The target was aspartate 1-decarboxylase.

Target sequence: MILNMLKGKIHRATVTQADLNYMGSITIDKTLIDAAGILENEKVQIVDNNNGARLETYVIPGKRDSGIICLNGAAARLVQPGDEIIIIAYAQIIESEAKTYKPKVVFVNDDNTIKEITNYEFNE

Starting nanobody, numbered sequentially rather than by an antibody scheme: QLQLVESGGGLVQAGGSMRLSCAASGTEILILVGWHRQAPGKQRELVAKIVDDRTSYDDSVKGRFTISRDNTKNTVYLQMNSLKVEDTAVYYCAAIVAPISGERYWGQGTQVTVSS

Predicted structure:
């Protein structure tokens, strides 16, 4: 059995910009996506804590340590600058491997700098 | 290259007020601006931020500090009221500017000293 498991998460990041005039994507500070194990063009789910919106898009790397979190294109209609979001990546993992798989969870400060990187030590 | 210049720091008596300014020297649009502080022997901490017209504050300064911006002057302010000795720190402004890839800039800091 292959399961969809949490691979990486950027938790409670601040949306810095919403740009309707660009191709649909999310631009994310490369330092954050590297810490979360998320790649360029990888599909991510976005959850907006301010309005409850959920959407999927793909990742474009932003400059390292810039703090940028920009939703582009149609995604920009679902969020606004200053919103708090969760960026989630999943992986398909065989069940036997999934039992020991440890995701990378990035907690950020309100300015999108890294506060802490953890694995969810969940029900060991 | 963008420069951020803080001003308005100095010595103030506890219970007093002070206004800090952060002026940007370029034409770049500032999309996230934060005021940070670092007390001696402590880590730098974010105390206030503004994104567009949305503000947020650290619990230690809520109700006493107000962040605001004047886009015509490309300047961000921190109004600090009811100052406490614990507010003594070097205050830095930082800004994220919006090219597609983004970039973060820091000011050099301004000292705020609150005397009892």
């Amino acid at each position: 059995m292959i399961l969809n498991m949490l691979k990486g998460k950027i938790h409670r990041a601040t949306v810095t910009q919403a740009d309707l005039n660009y191709m649909g994507s999310i631009t994310i500070d490369k330092t954050l996506i590297d810490a979360a194990g998320i790649l360029e063009n990888e599909k991510v789910q976005i959850v907006d804590n301010n309005n409850g919106a959920r959407l999927e898009t793909y990742v474009i790397p932003g400059k390292r340590d810039s703090g940028i979190i920009c939703l582009n294109g149609a995604a920009a209609r679902l969020v606004q600058p200053g919103d708090e979001i969760i960026i989630i990546a999943y992986a398909q993992i065989i069940e036997s491997e999934a039992k020991t798989y440890k995701p990378k969870v990035v907690f950020v400060n309100d300015d999108n700098t890294i506060k802490e990187i953890t694995n969810y030590e969940f029900n060991e | 290259q963008l420069q951020l210049v803080e001003s308005g720091g100095g010595l103030v008596q506890a219970g007093g007020s002070m206004r800090l300014s952060c002026a940007a020297s370029g034409t770049e649009i500032l999309i996230l601006v934060g005021w940070h502080r670092q007390a001696p022997g402590k880590q730098r901490e974010l105390v206030a931020k503004i994104v567009d017209d949305r503000t947020s504050y650290d619990d230690s300064v809520k109700g006493r500090f107000t962040i605001s911006r004047d886009n015509t002057k490309n300047t961000v302010y921190l109004q600090m009221n009811s100052l406490k000795v614990e507010d003594t720190a070097v205050y830095y402004c930082a800004a994220i500017v919006a090219p597609i890839s983004g970039e973060r800039y820091w000011g050099q800091g301004t000292q705020v000293t609150v005397s009892s």

All the structures and binding effects that follow were predicted by computation, and none was measured.

## Design 1: R104N

We begin in the binder's CDR3 with R104N, which was computed to be unfavorable relative to the starting nanobody. Arg104 had formed a salt bridge with the target's Asp111, hydrogen-bonded to the backbones of Asp65 and Asp111, and rested against Ser66. With asparagine, the binder could not be placed reliably. A short, neutral amide probably lacked both the reach and the charge for this acidic patch. The starting nanobody remained the parent, meaning the best design so far and the one on which the next was built.

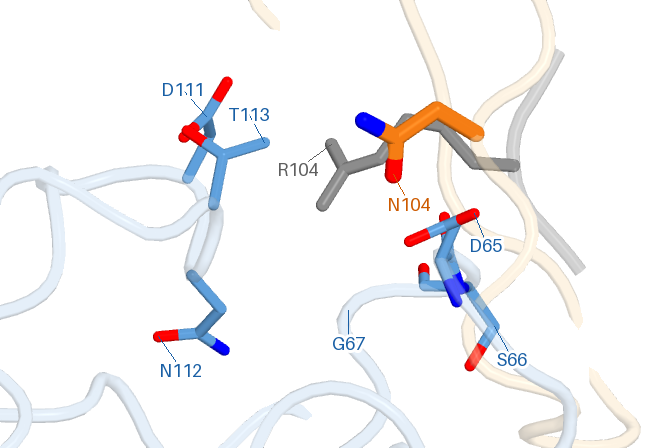
R104N laid onto the parent's pose, with the old side chain in gray, the new one in orange, and target residues including Asp65, Ser66 and Asp111 in blue. In every panel, a dashed line is a polar contact in that particular model; a bond that most other predictions lack is treated as absent in the text.

## Design 2: I96H

I96H, also in CDR3, was computed to be strongly unfavorable and was dropped. Ile96 had lain against the target's Ser66 and Gly67, whereas the histidine variant had no dependable pose. Such small residues leave their backbone open to close packing, and a flat, polar ring may have fitted there less well than an aliphatic side chain.

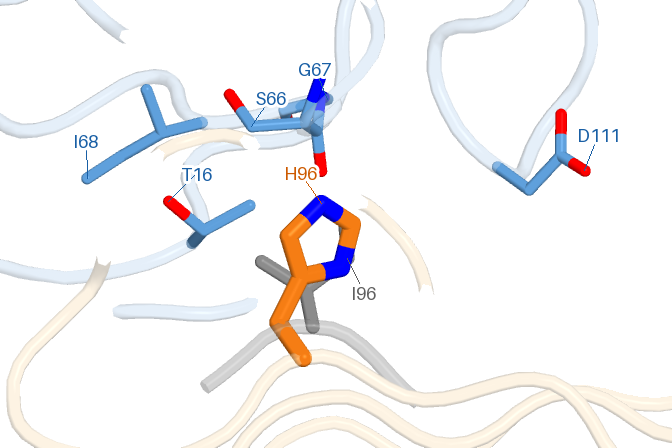
I96H laid onto the parent's pose, beside target residues Ser66, Gly67 and Ile68.

## Design 3: S101Q

Further along CDR3, S101Q was computed to be favorable, and this design became the parent. Serine and glutamine made the same backbone-to-backbone hydrogen bond with the target's Lys63, so the local contact did not explain the gain. Elsewhere, the binder's framework residue His36 acquired a hydrogen bond to the target's Asp111, which hinted at a small shift in how the nanobody sat.

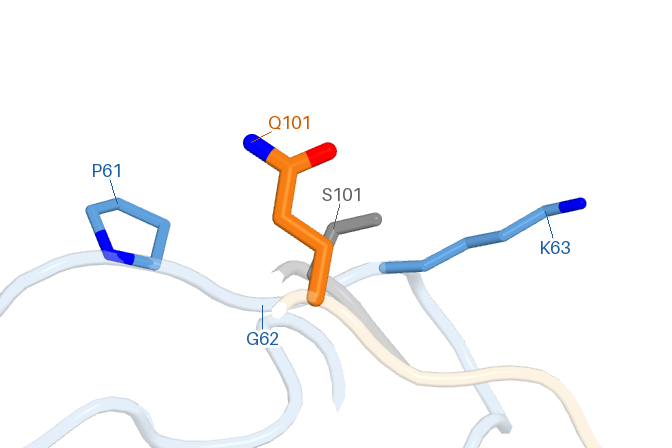
S101Q with target residues Pro61, Gly62 and Lys63.

## Design 4: R54D

Reversing a charge in CDR2 with R54D was computed to be highly unfavorable. Arg54 had made a salt bridge with the target's Asp83, a hydrogen bond to the backbone of Pro81, and close contact with Gly82. No trustworthy pose emerged for the variant. Aspartate could not donate that hydrogen bond, and it presumably turned attraction to the target's Asp83 into repulsion. The parent kept its arginine.

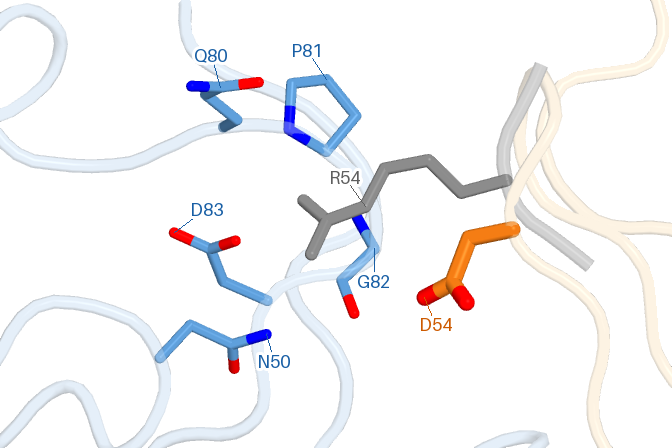
R54D near the target's Pro81, Gly82 and Asp83.

## Design 5: I100P and R104G

Two CDR3 changes, I100P and R104G, were together computed to be strongly unfavorable, and neither was kept. In the parent, Ile100 had leaned on the target's Tyr22, while Arg104 had engaged the target's Asp65, Ser66 and Asp111. The variant's position on the target was uncertain. Losing the arginine was a plausible cause, given Design 1, but proline could also have distorted the loop, and the two effects could not be separated.

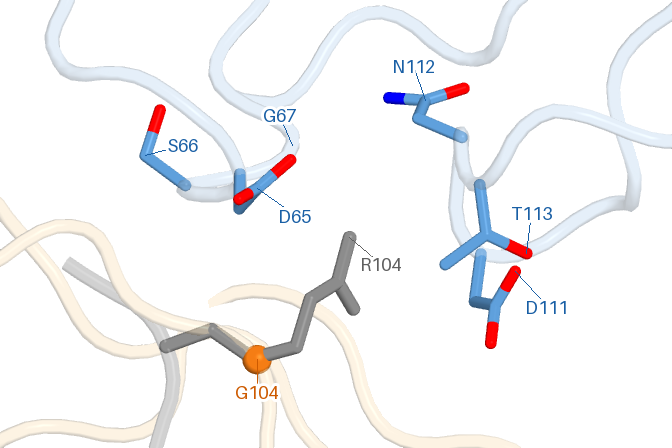
The R104G change, with target residues including Asp65, Ser66 and Asp111.

## Design 6: I100G

Removing the side chain at CDR3 position 100 with I100G was computed to be roughly neutral, so the parent stood. Packing against the target's Tyr22 gave way to a faint contact with its Ile68, and the binder's neighboring Gln101 settled against the target's Lys63. Either the isoleucine had contributed little, or the new packing next door made up for it.

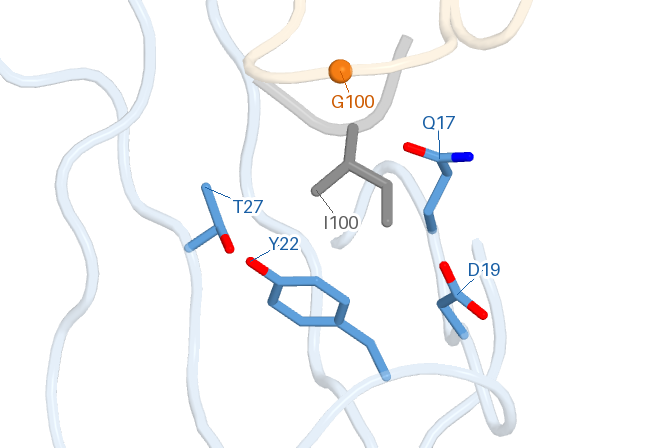
I100G with the target's Gln17, Asp19, Tyr22 and Thr27.

## Design 7: Q101W

At the next CDR3 position, Q101W was computed to be unfavorable, and glutamine stayed. Tryptophan preserved the backbone hydrogen bond with the target's Lys63, but the bond from the binder's His36 to the target's Asp111 disappeared. That was the contact that had arrived with glutamine, so the bulky ring may have undone a helpful seating of the binder.

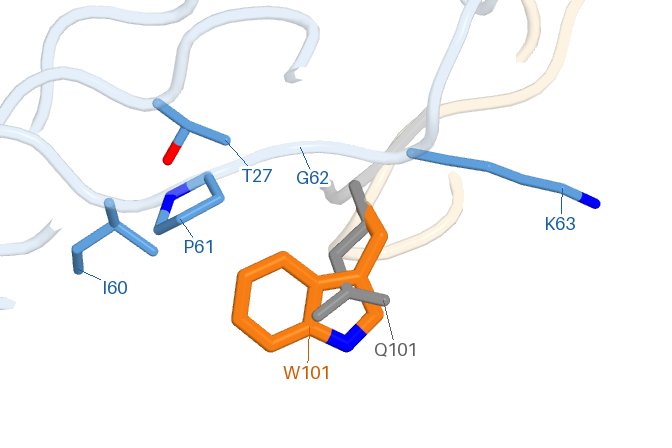
Q101W alongside target residues Pro61, Gly62 and Lys63.

## Design 8: D52W

In CDR2, D52W was computed to be unfavorable and was set aside. Asp52 had only grazed the target's Pro81. Tryptophan packed against that proline and also hydrogen-bonded to the backbone of the target's Thr16. The contacts therefore looked better and did not account for the result, a useful warning against judging a design by added contacts alone.

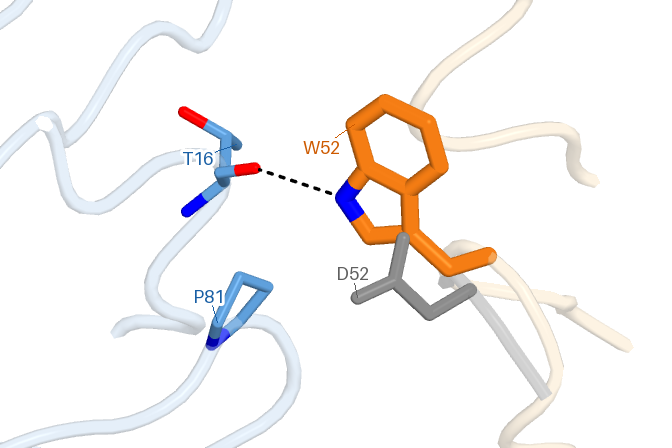
D52W with target residues Thr16 and Pro81.

## Design 9: V51Y

The adjacent CDR2 change V51Y was computed to be unfavorable by a wide margin, leaving the parent as it was. Val51 had nestled against the target's Pro81 and Gly82, but with tyrosine the complex could not be modelled with confidence. A likely reading was that the aromatic ring needed more room than this close approach allowed.

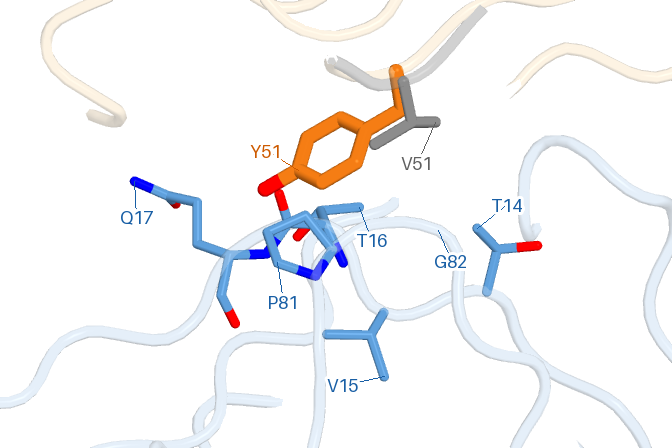
V51Y laid onto the parent's pose, among target residues including Thr14, Thr16, Pro81 and Gly82.

## Design 10: V51T

At the same position, V51T was computed to be strongly unfavorable as well. Valine's packing on the target's Pro81 and Gly82 again gave way to an uncertain pose. Bulk could hardly be the reason this time, since threonine is nearly valine's shape, with a hydroxyl in place of a methyl group. Together, the two variants suggested that this position needed to be both compact and nonpolar. Val51 was retained.

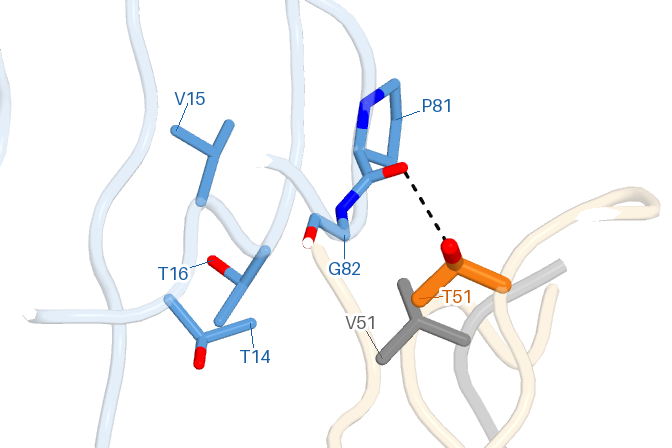
V51T near the target's Thr14, Thr16, Pro81 and Gly82.

## Design 11: I31L

In CDR1, I31L was computed to be strongly favorable, and it joined S101Q in a new parent. In the preceding parent, Ile31 had packed against the target's Thr16, while leucine reached both Thr16 and Gln17. The binder's Leu32 also gained contact with the target's Thr16, as did the binder's Ile96 with the target's Ile68. Leucine has the same atoms as isoleucine but branches farther from the backbone, which may have let this loop and its neighbors settle more closely.

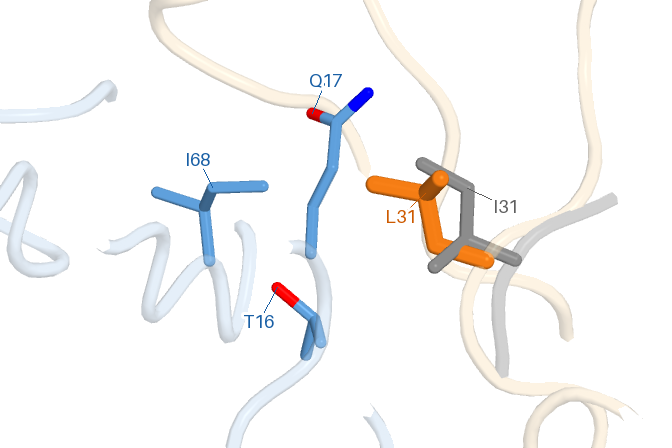
I31L with target residues Thr16, Gln17 and Ile68.

## Design 12: S56K and I100Y

Pairing S56K in CDR2 with I100Y in CDR3 was computed to be favorable, and both changes were carried forward. Ser56 had scarcely reached the target's Asp110, whereas lysine lay against it and formed a salt bridge. The binder's Lys49 gained a salt bridge to the same aspartate. Ile100, which by now only brushed the target's Tyr22, Thr27 and Ile68, became a tyrosine with no consistent target contact. The new charge pairing was the likelier source of the gain, although neither change was tested alone.

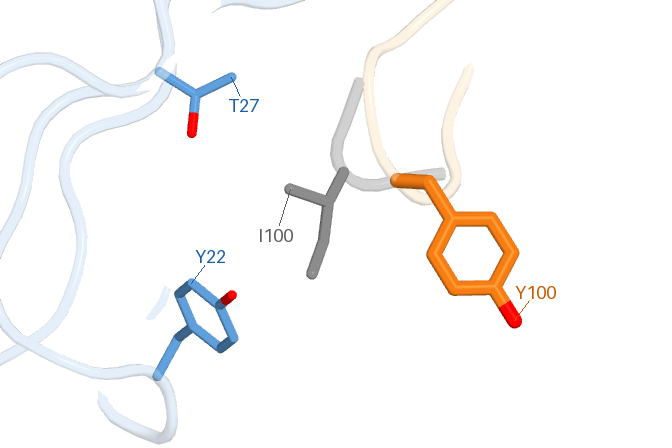
The I100Y change, with the target's Tyr22 and Thr27.

## Design 13: L31V and G102Y

The combination of L31V in CDR1 and G102Y in CDR3 was computed to be highly unfavorable and was not kept. Valine still packed against the target's Thr16 and Gln17. Gly102 had lightly touched the target's Lys63, Ser66 and Ile68, and tyrosine now hydrogen-bonded to Gln17 and pressed on Ile68.

The losses appeared nearby in CDR3. Gln101 gave up its backbone bond with the target's Lys63, and Arg104 lost its hold on the target's Asp65 backbone and Ser66. Fitting a large ring where glycine had been may have displaced the loop, but a cost from shortening Leu31 could not be excluded.

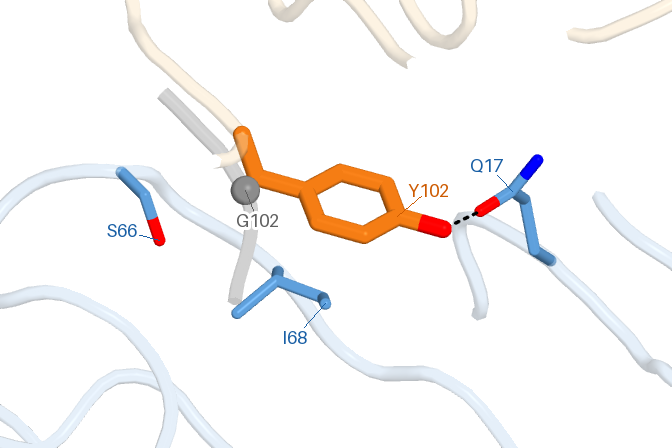
The G102Y change, with target residues Gln17, Ser66 and Ile68.

## Design 14: I29R

I29R, in CDR1, was computed to make little difference, and the parent was unchanged. Ile29 had made no lasting contact with the target, and arginine only skimmed the target's Gln17. This position apparently lay too far toward the edge of the interface for even a new charge to matter much.

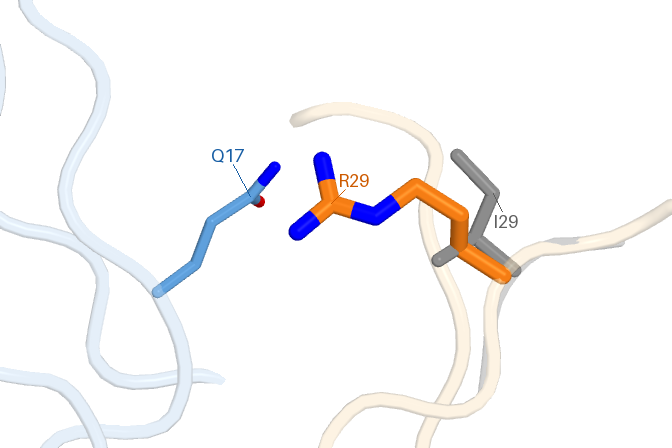
I29R with the target's Gln17.

## Design 15: I96E

Back in CDR3, I96E was computed to be strongly unfavorable, so isoleucine stayed. Where Ile96 had packed against the target's Ser66 and Gly67, glutamate left no reliable binding pose. Burying a carboxylate is costly, and the target's nearby Asp111 may have added repulsion. Since histidine had also fared badly, the simplest inference was a need for nonpolar packing.

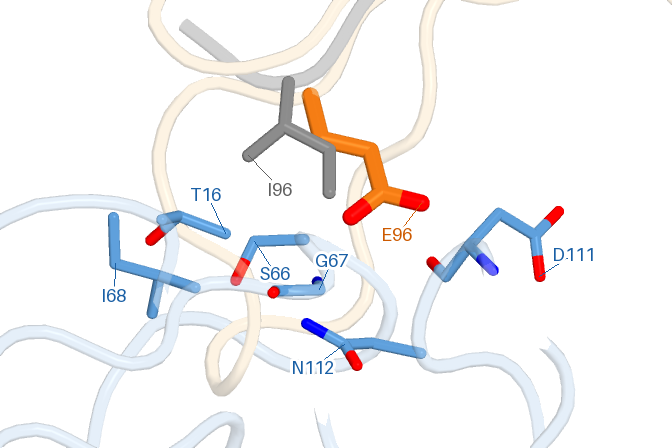
I96E laid onto the parent's pose, near target residues Ser66, Gly67 and Asp111.

## Design 16: Q101E

The CDR3 change Q101E was computed to be about neutral and was not adopted. Glutamate kept both the backbone hydrogen bond and the packing with the target's Lys63, though not glutamine's contact with Gly62. No salt bridge to that lysine appeared. Across the residues tried here, a medium-length, flexible side chain seemed to matter more than charge.

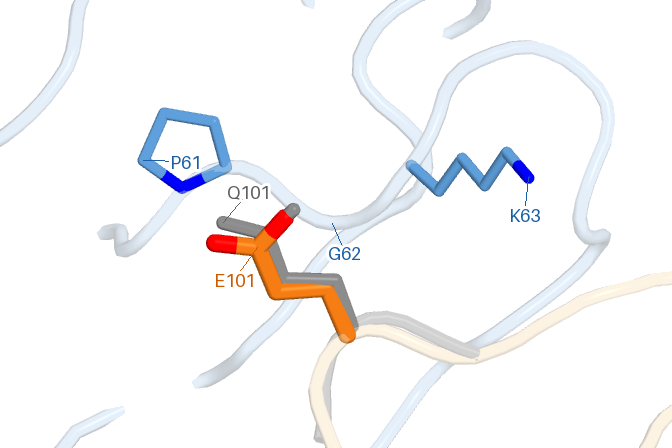
Q101E beside the target's Pro61, Gly62 and Lys63.

## What the predictions favored

The best design overall was Design 12, which carried I31L, S56K, I100Y and S101Q. It was computed to be far more favorable than the start, and its interface was predicted with confidence.

Final sequence: QLQLVESGGGLVQAGGSMRLSCAASGTEILLLVGWHRQAPGKQRELVAKIVDDRTKYDDSVKGRFTISRDNTKNTVYLQMNSLKVEDTAVYYCAAIVAPYQGERYWGQGTQVTVSS

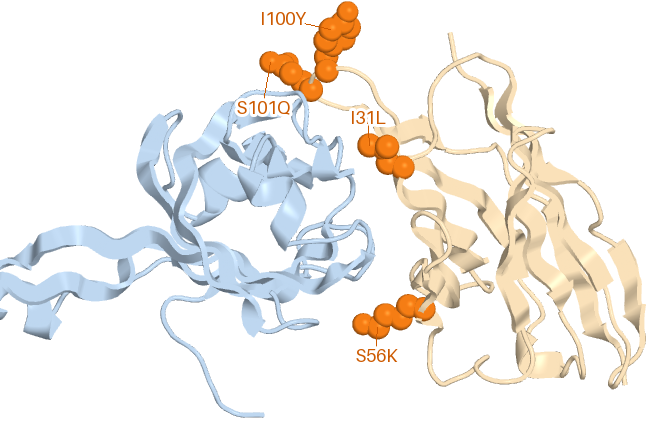
The whole final complex, with the target in pale blue, the binder in pale orange, and the side chains that differ from the start as orange spheres.

So what did this target want from a binder? The predictions favored long, positively charged side chains facing its aspartates. The binder's Arg54 paired with the target's Asp83 and its Arg104 with the target's Asp111, and replacing either arginine was unfavorable. The binder's Lys49 and Lys56 both paired with the target's Asp110, though their separate contributions were untested. From the framework, Leu46 and His36 supported the same acidic patch.

The predictions also favored closely fitting aliphatic side chains: Leu31 against the target's Thr16 and Gln17, Val51 against its Pro81 and Gly82, and Ile96 against its Ser66 and Gly67. In CDR3, glutamine or glutamate suited position 101, whose backbone bonded to the target's Lys63, a residue also held by a salt bridge from the binder's Glu103. Binder positions 29 and 100 looked more forgiving.

The changes to avoid, according to these predictions, were removing or reversing the charge at binder positions 54 and 104, putting polar or aromatic groups at 51 and 96, and adding large rings at 52, 101 and possibly 102, even where the ring made new contacts of its own.